Designing a minibinder against a topoisomerase C-terminal repeat-containing protein

A phenylalanine, accompanied by an isoleucine and a tyrosine, marks a hydrophobic patch on the target, a topoisomerase C-terminal repeat-containing protein from Carnobacterium maltaromaticum. All structures and outcomes here come from a prediction model, and real binding may differ.

Target: MGVVGNCPKCNGEIRKIEYTRKSDKKKIAFYGCSGKSDGCDFSLNTKFSGKSLTLKNVQDLLEKGVTTKIKGFKSTKNSGKTYDAKIKLVDYKMAPSFD

Starting binder: NKKKKKKRGIKFTIRVGGKTYEFSFKDLAENEGLLEDPLSNPGKTYSKIMRLLAKNGVPEEDQDEVGQQFFQMFMDLIEDMMEEMED

Computed backbone of the complex, before any changes:
């Protein structure tokens, strides 16, 4: 699996990690850091608010700390409504940005 | 009880580049806190695994593939242990 980008926390290599959960055979993925620096725990989920991130989204987060605007996130109130937002990193975790 | 003893006697055997890497249950239990809360943060678990590999002399060129296989085997082990604790 190739390198997706560099870790913004420790500058290690970021790769997509995939595994199959034994109990239900569900395929699970995340972006993990090689962790060559002591204590680095950086990772990214492949999804944010129920929406799968594109490779470009992930690379923008790693390189720039923010994505372009992404349409169609689901509302947290289970109303079936959607919203548009950028995704930004705040303390190395994904958060919505409405600017 | 035989299931518990069998699980604690397991080894991870990983073959990459014509080399064989073996890790005992003791390696898992006594390093990096791997068994403390491995499911809450898979990224942290992955990073701990990669540090364990480096400490055990896995060459840099093998670490990516060994790490991927180790992670899969480790998650399988954790799931098996959780099932046994329920019995």

The 87-residue binder lays its second and third helices across the target's Phe30, Ile17 and Tyr19. These strand residues are flanked by target loops, one bearing Lys22, another Asp38 and Asp41. Each mutant alters the baseline, the best binder so far, and is compared with it.

1. Met73, in helix 3 with no lasting target contact, changes to Lys. The score is essentially level, and the baseline stands. Lysine also stays clear of the target, which probably explains the tolerance.

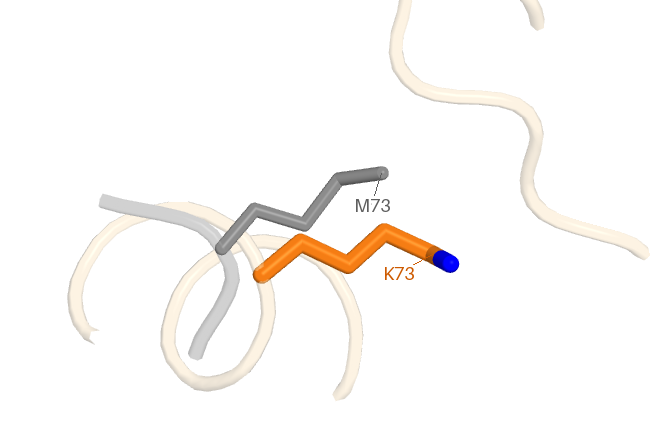
Met73 to Lys, with the old side chain gray and the new orange; target residues, otherwise blue, are too distant to appear. Only one of the repeated predictions is pictured each time, with dashes for its possible hydrogen bonds; some don't hold up in repeat predictions, and the text doesn't count them.

2. This mutant combines Ser47 to Leu, Glu60 to Asp and Glu79 to Lys. Ser47 hydrogen-bonds to the target's Cys33 and Cys40 backbone, Glu60 pairs with its Lys36, and Glu79 hydrogen-bonds to its Lys22 and Ser23. The model finds the mutant far less likely to bind. No reliable pose emerges; leucine may crowd the serine's niche, and lysine may suit the basic loop poorly.

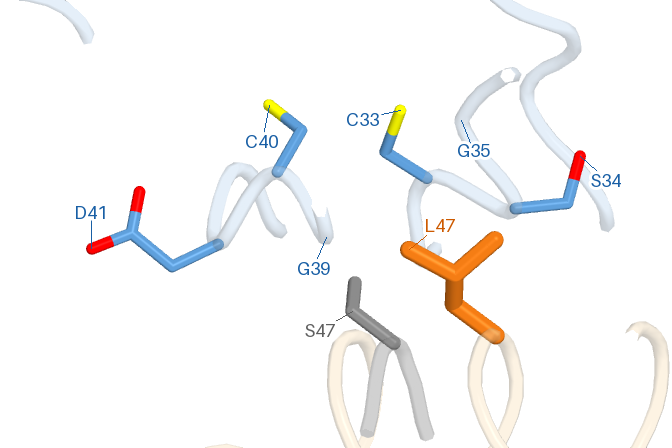
Ser47 to Leu, near target Cys33, Ser34 and Cys40.

3. Tyr46 to Val replaces a helix 2 ring lying on target Ile17, Phe30, Gly32 and Cys33, while Glu79 to Leu replaces the loop-binding acid of helix 3. The pair is predicted to diminish binding. The binder shifts, Val46 reaches only target Met1 and Ile17, and Leu79 grazes Tyr19. Lost packing and lost hydrogen bonds could both contribute.

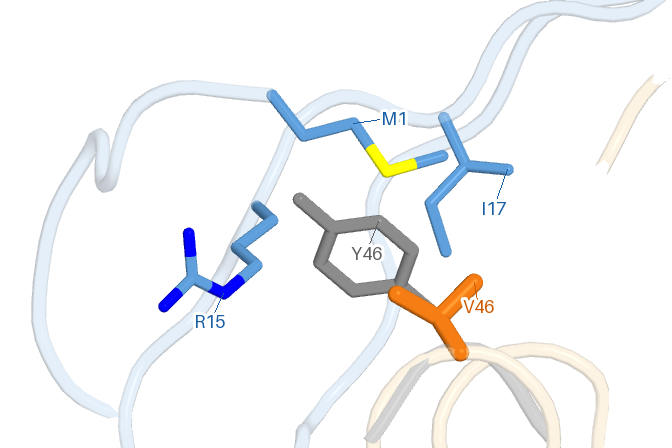
Tyr46 to Val near target Met1, Arg15 and Ile17, with the old binder overlaid on the new pose.

4. Gly43 to Asp, Tyr46 to Phe and Phe71 to Tyr come together. The glycine skims target Phe30, Asp41 and Ser43, and both rings cover the hydrophobic patch. By the score, the mutant is inferior. Asp43 hydrogen-bonds to target Ser43 and Tyr71 keeps the old partners, but binder Pro42 and Phe46 lose Phe30. Looser packing or added polarity may be responsible.

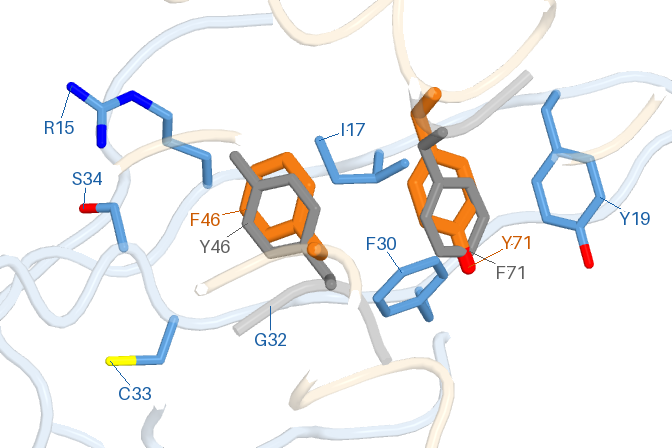
Tyr46 to Phe and Phe71 to Tyr, with target Ile17, Tyr19 and Phe30.

5. Gln72, in helix 3, rests on target Tyr19 and hydrogen-bonds to the Thr20 backbone; it changes to Val. Predicted binding hardly moves, so glutamine stays. Valine merely brushes Tyr19, suggesting that the hydrogen bond is dispensable.

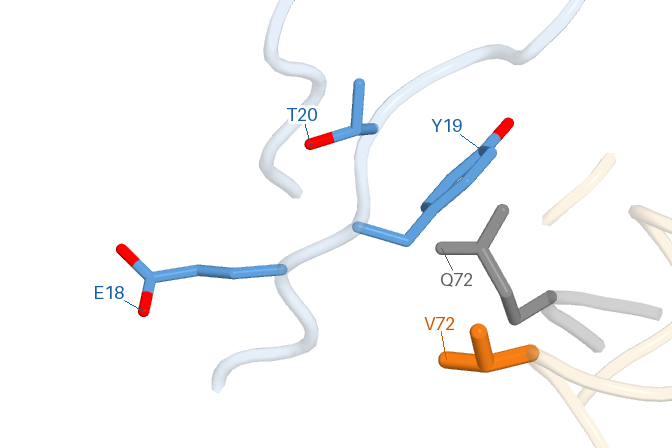
Gln72 to Val, beside target Glu18, Tyr19 and Thr20.

6. Gln68 to Gly and Phe71 to Leu alter helix 3, where glutamine hydrogen-bonds to the target's Glu18 backbone and phenylalanine touches its Ile17, Tyr19 and Phe30. The mutant scores about the same and is not adopted. Gly68 makes no regular contact, but Leu71 still covers Tyr19 and Phe30, which may suffice.

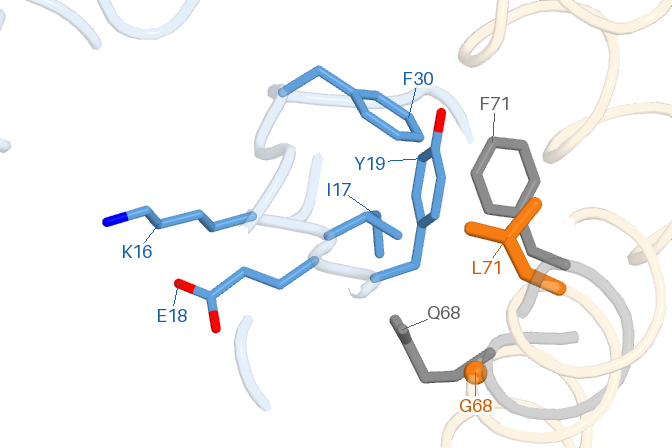
Phe71 to Leu and Gln68 to Gly, with target Ile17, Glu18, Tyr19 and Phe30.

7. The mutations are Lys3 to Met, Lys44 to Arg and Glu86 to Lys. Only Lys44, in helix 2, touches the target, at Asp41. Superior by the score, this mutant becomes the baseline. Arg44 keeps that contact, binder Arg51 gains a hydrogen bond to the target's Ser37 backbone, and binder Glu60 loses its salt bridge. Arginine may suit the acidic loop, though its share cannot be separated.

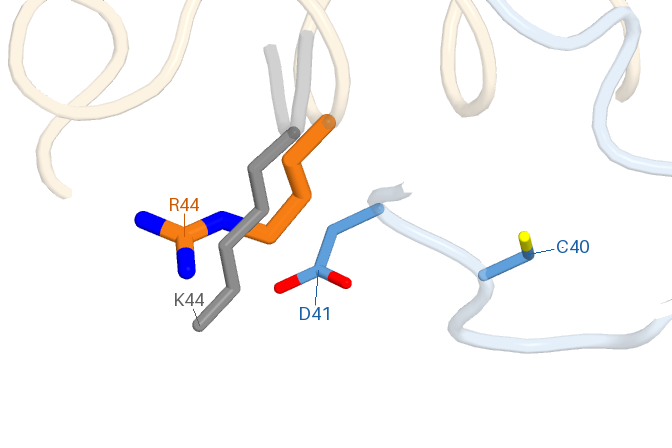
Lys44 to Arg, beside target Cys40 and Asp41.

8. Phe12 to Leu, in the first strand, accompanies Lys55 to Arg, in helix 2; neither original residue consistently meets the target. Together they are predicted to boost binding, and both are kept. The contacts do not explain why: neither replacement engages the target here, and two polar interactions disappear elsewhere.

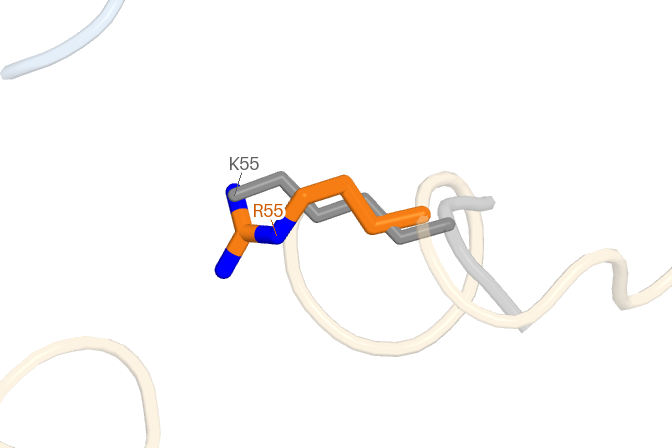
Lys55 to Arg, with no target residue near enough to draw.

9. Arg44 to Gly removes the side chain against target Asp41, and Glu79 to Lys reverses the charge beside target Lys22 and Ser23. The result is far inferior by the score. Gly44 scarcely reaches Asp41, Lys79 loses the hydrogen bonds and approaches target Arg21, and binder Asp80 loses its salt bridge to Lys22. Charge repulsion plausibly adds to the lost contacts.

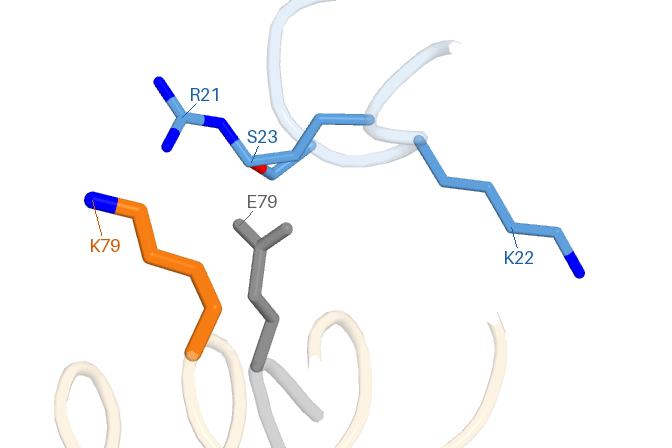
Glu79 to Lys, near target Arg21, Lys22 and Ser23.

10. Asn41, a loop residue lightly touching target Asp41 and Ser43, changes to Trp, and Phe71, on the patch, to Tyr. By the model, binding is less likely. Trp41 hydrogen-bonds to both neighbors and Tyr71 keeps its packing, but binder Ser47 and Arg51 lose bonds to the target backbone. The indole may displace helix 2, or the hydroxyl may be costly to bury.

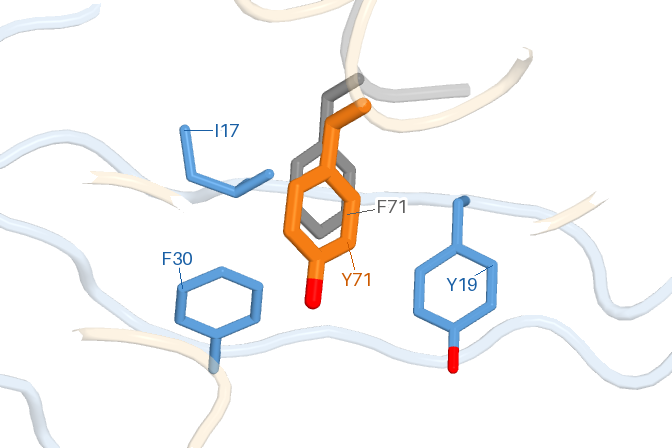
Phe71 to Tyr, with target Ile17, Tyr19 and Phe30.

11. Tyr46 to Phe, alone, removes the hydroxyl from the ring on target Ile17, Phe30, Gly32 and Cys33. The score is comparable, and tyrosine remains. Phenylalanine keeps those partners and adds target Arg15, so the ring appears to matter more than the hydroxyl.

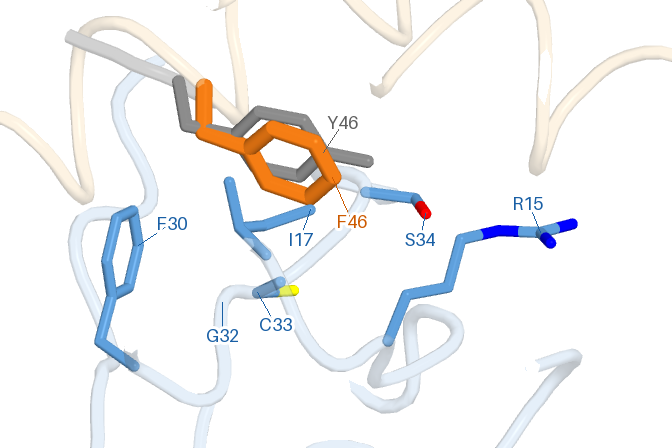
Tyr46 to Phe, among target Arg15, Ile17, Phe30, Gly32 and Cys33.

12. Tyr46 to Arg and Phe71 to Leu replace both rings on the patch, while Met50 to Pro replaces a contact with target Ser34. These mutations are predicted to diminish binding sharply. The model cannot place the binder with confidence. Proline probably disrupts helix 2, and arginine brings charge to a nonpolar surface.

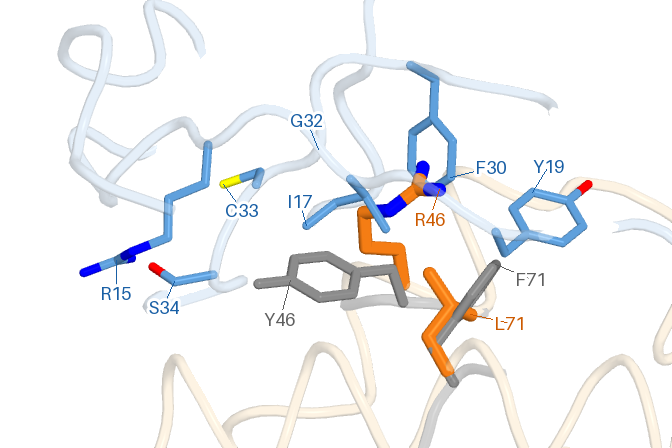
Tyr46 to Arg and Phe71 to Leu, overlaid on the baseline pose near target Ile17, Tyr19 and Phe30.

13. Asp64 to Asn neutralizes a helix 3 residue that forms a salt bridge with target Arg15. The mutant is more likely to bind, by the model, and becomes the baseline. Asparagine still lies against Arg15 and hydrogen-bonds to it; a neutral amide may shed water more cheaply than a carboxylate.

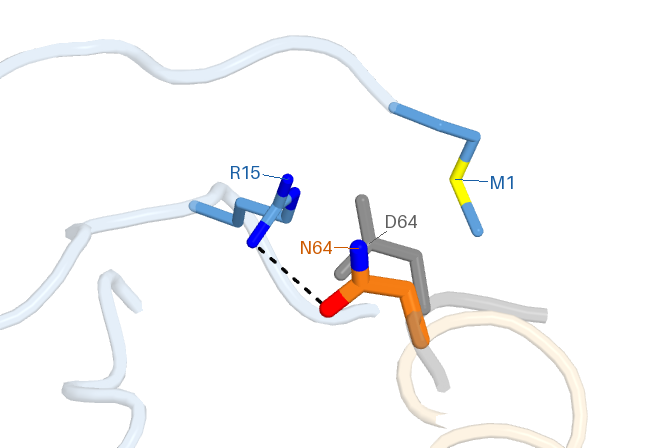
Asp64 to Asn, beside target Met1 and Arg15.

14. Arg44 to Asp, Asn64 to Leu and Asp80 to Glu alter the partners of target Asp41, Arg15 and Lys22, respectively. The score rates this mutant greatly inferior. The pose shifts: Asp44 pairs with target Lys93 and Leu64 nearly leaves Arg15, although Glu80 preserves its salt bridge. Repulsion from Asp41 and the lost amide are plausible causes.

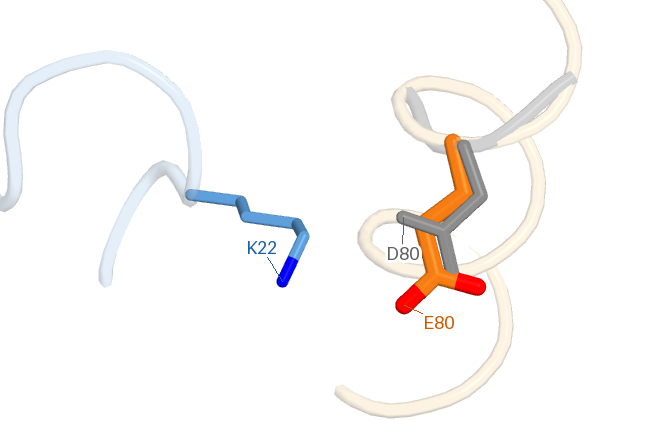
Asp80 to Glu near target Lys22, with the old binder overlaid on the new pose.

15. Gln72, touching target Tyr19 and Thr20, changes to Tyr. This is predicted to diminish binding. The ring meets Tyr19 but makes no hydrogen bond to Thr20. Since valine loses that bond harmlessly, bulk is the likelier problem.

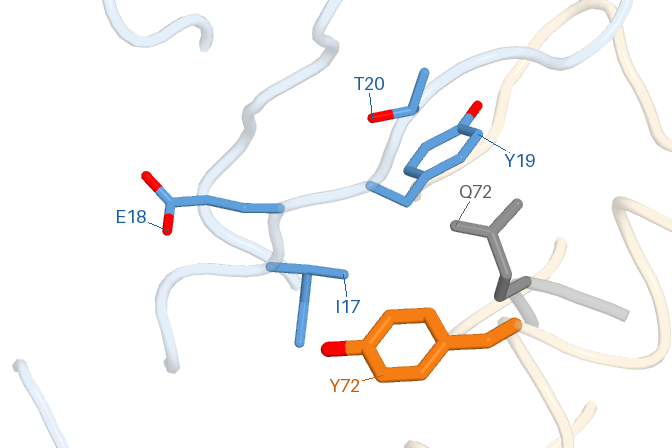
Gln72 to Tyr, near target Ile17, Glu18, Tyr19 and Thr20.

16. Arg44 to Asn shortens and neutralizes the side chain against target Asp41. The mutant is inferior by the score. Asparagine still touches Asp41, suggesting that positive charge or reach matters beyond contact alone.

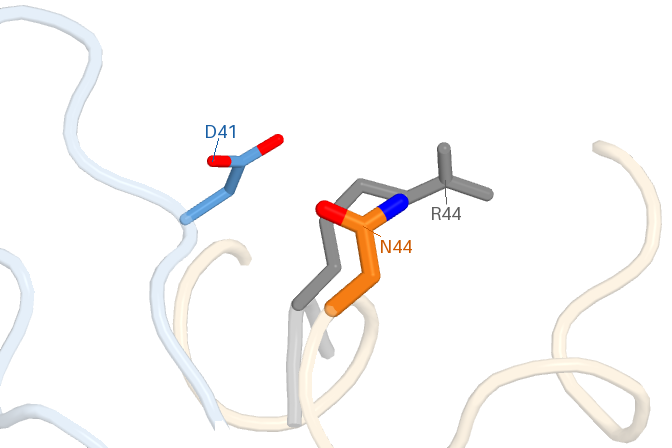
Arg44 to Asn, beside target Asp41.

The best design is mutant 13, carrying Lys3 to Met, Phe12 to Leu, Lys44 to Arg, Lys55 to Arg, Asp64 to Asn and Glu86 to Lys. It is far superior to the start by the score. In its confidently predicted interface, binder Arg55 now forms a salt bridge with target Asp38.

Final binder: NKMKKKKRGIKLTIRVGGKTYEFSFKDLAENEGLLEDPLSNPGRTYSKIMRLLARNGVPEEDQNEVGQQFFQMFMDLIEDMMEEMKD

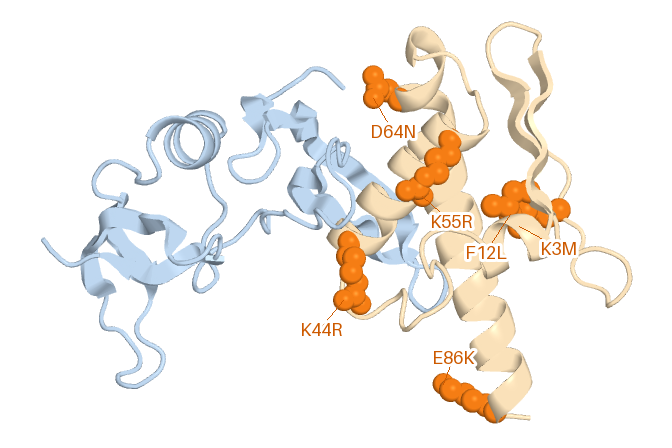
The final complex, with the target pale blue, the binder pale orange and mutated side chains as orange spheres.

The predictions favor a binder that covers the target's Ile17, Tyr19 and Phe30 with an aromatic ring at position 46 and a nonpolar side chain, Phe or Leu, at 71. Around this core they favor Arg44 against the acidic loop and neutral Asn64 against target Arg15. On the evidence of combined mutations, Ser47 and Glu79 are worth keeping for their hydrogen bonds to the target backbone. The predictions disfavor Asn at binder position 44 and Tyr at 72 and, less certainly, Gly or Asp at 44, Pro at 50, Tyr at 71 and a positive charge at 79.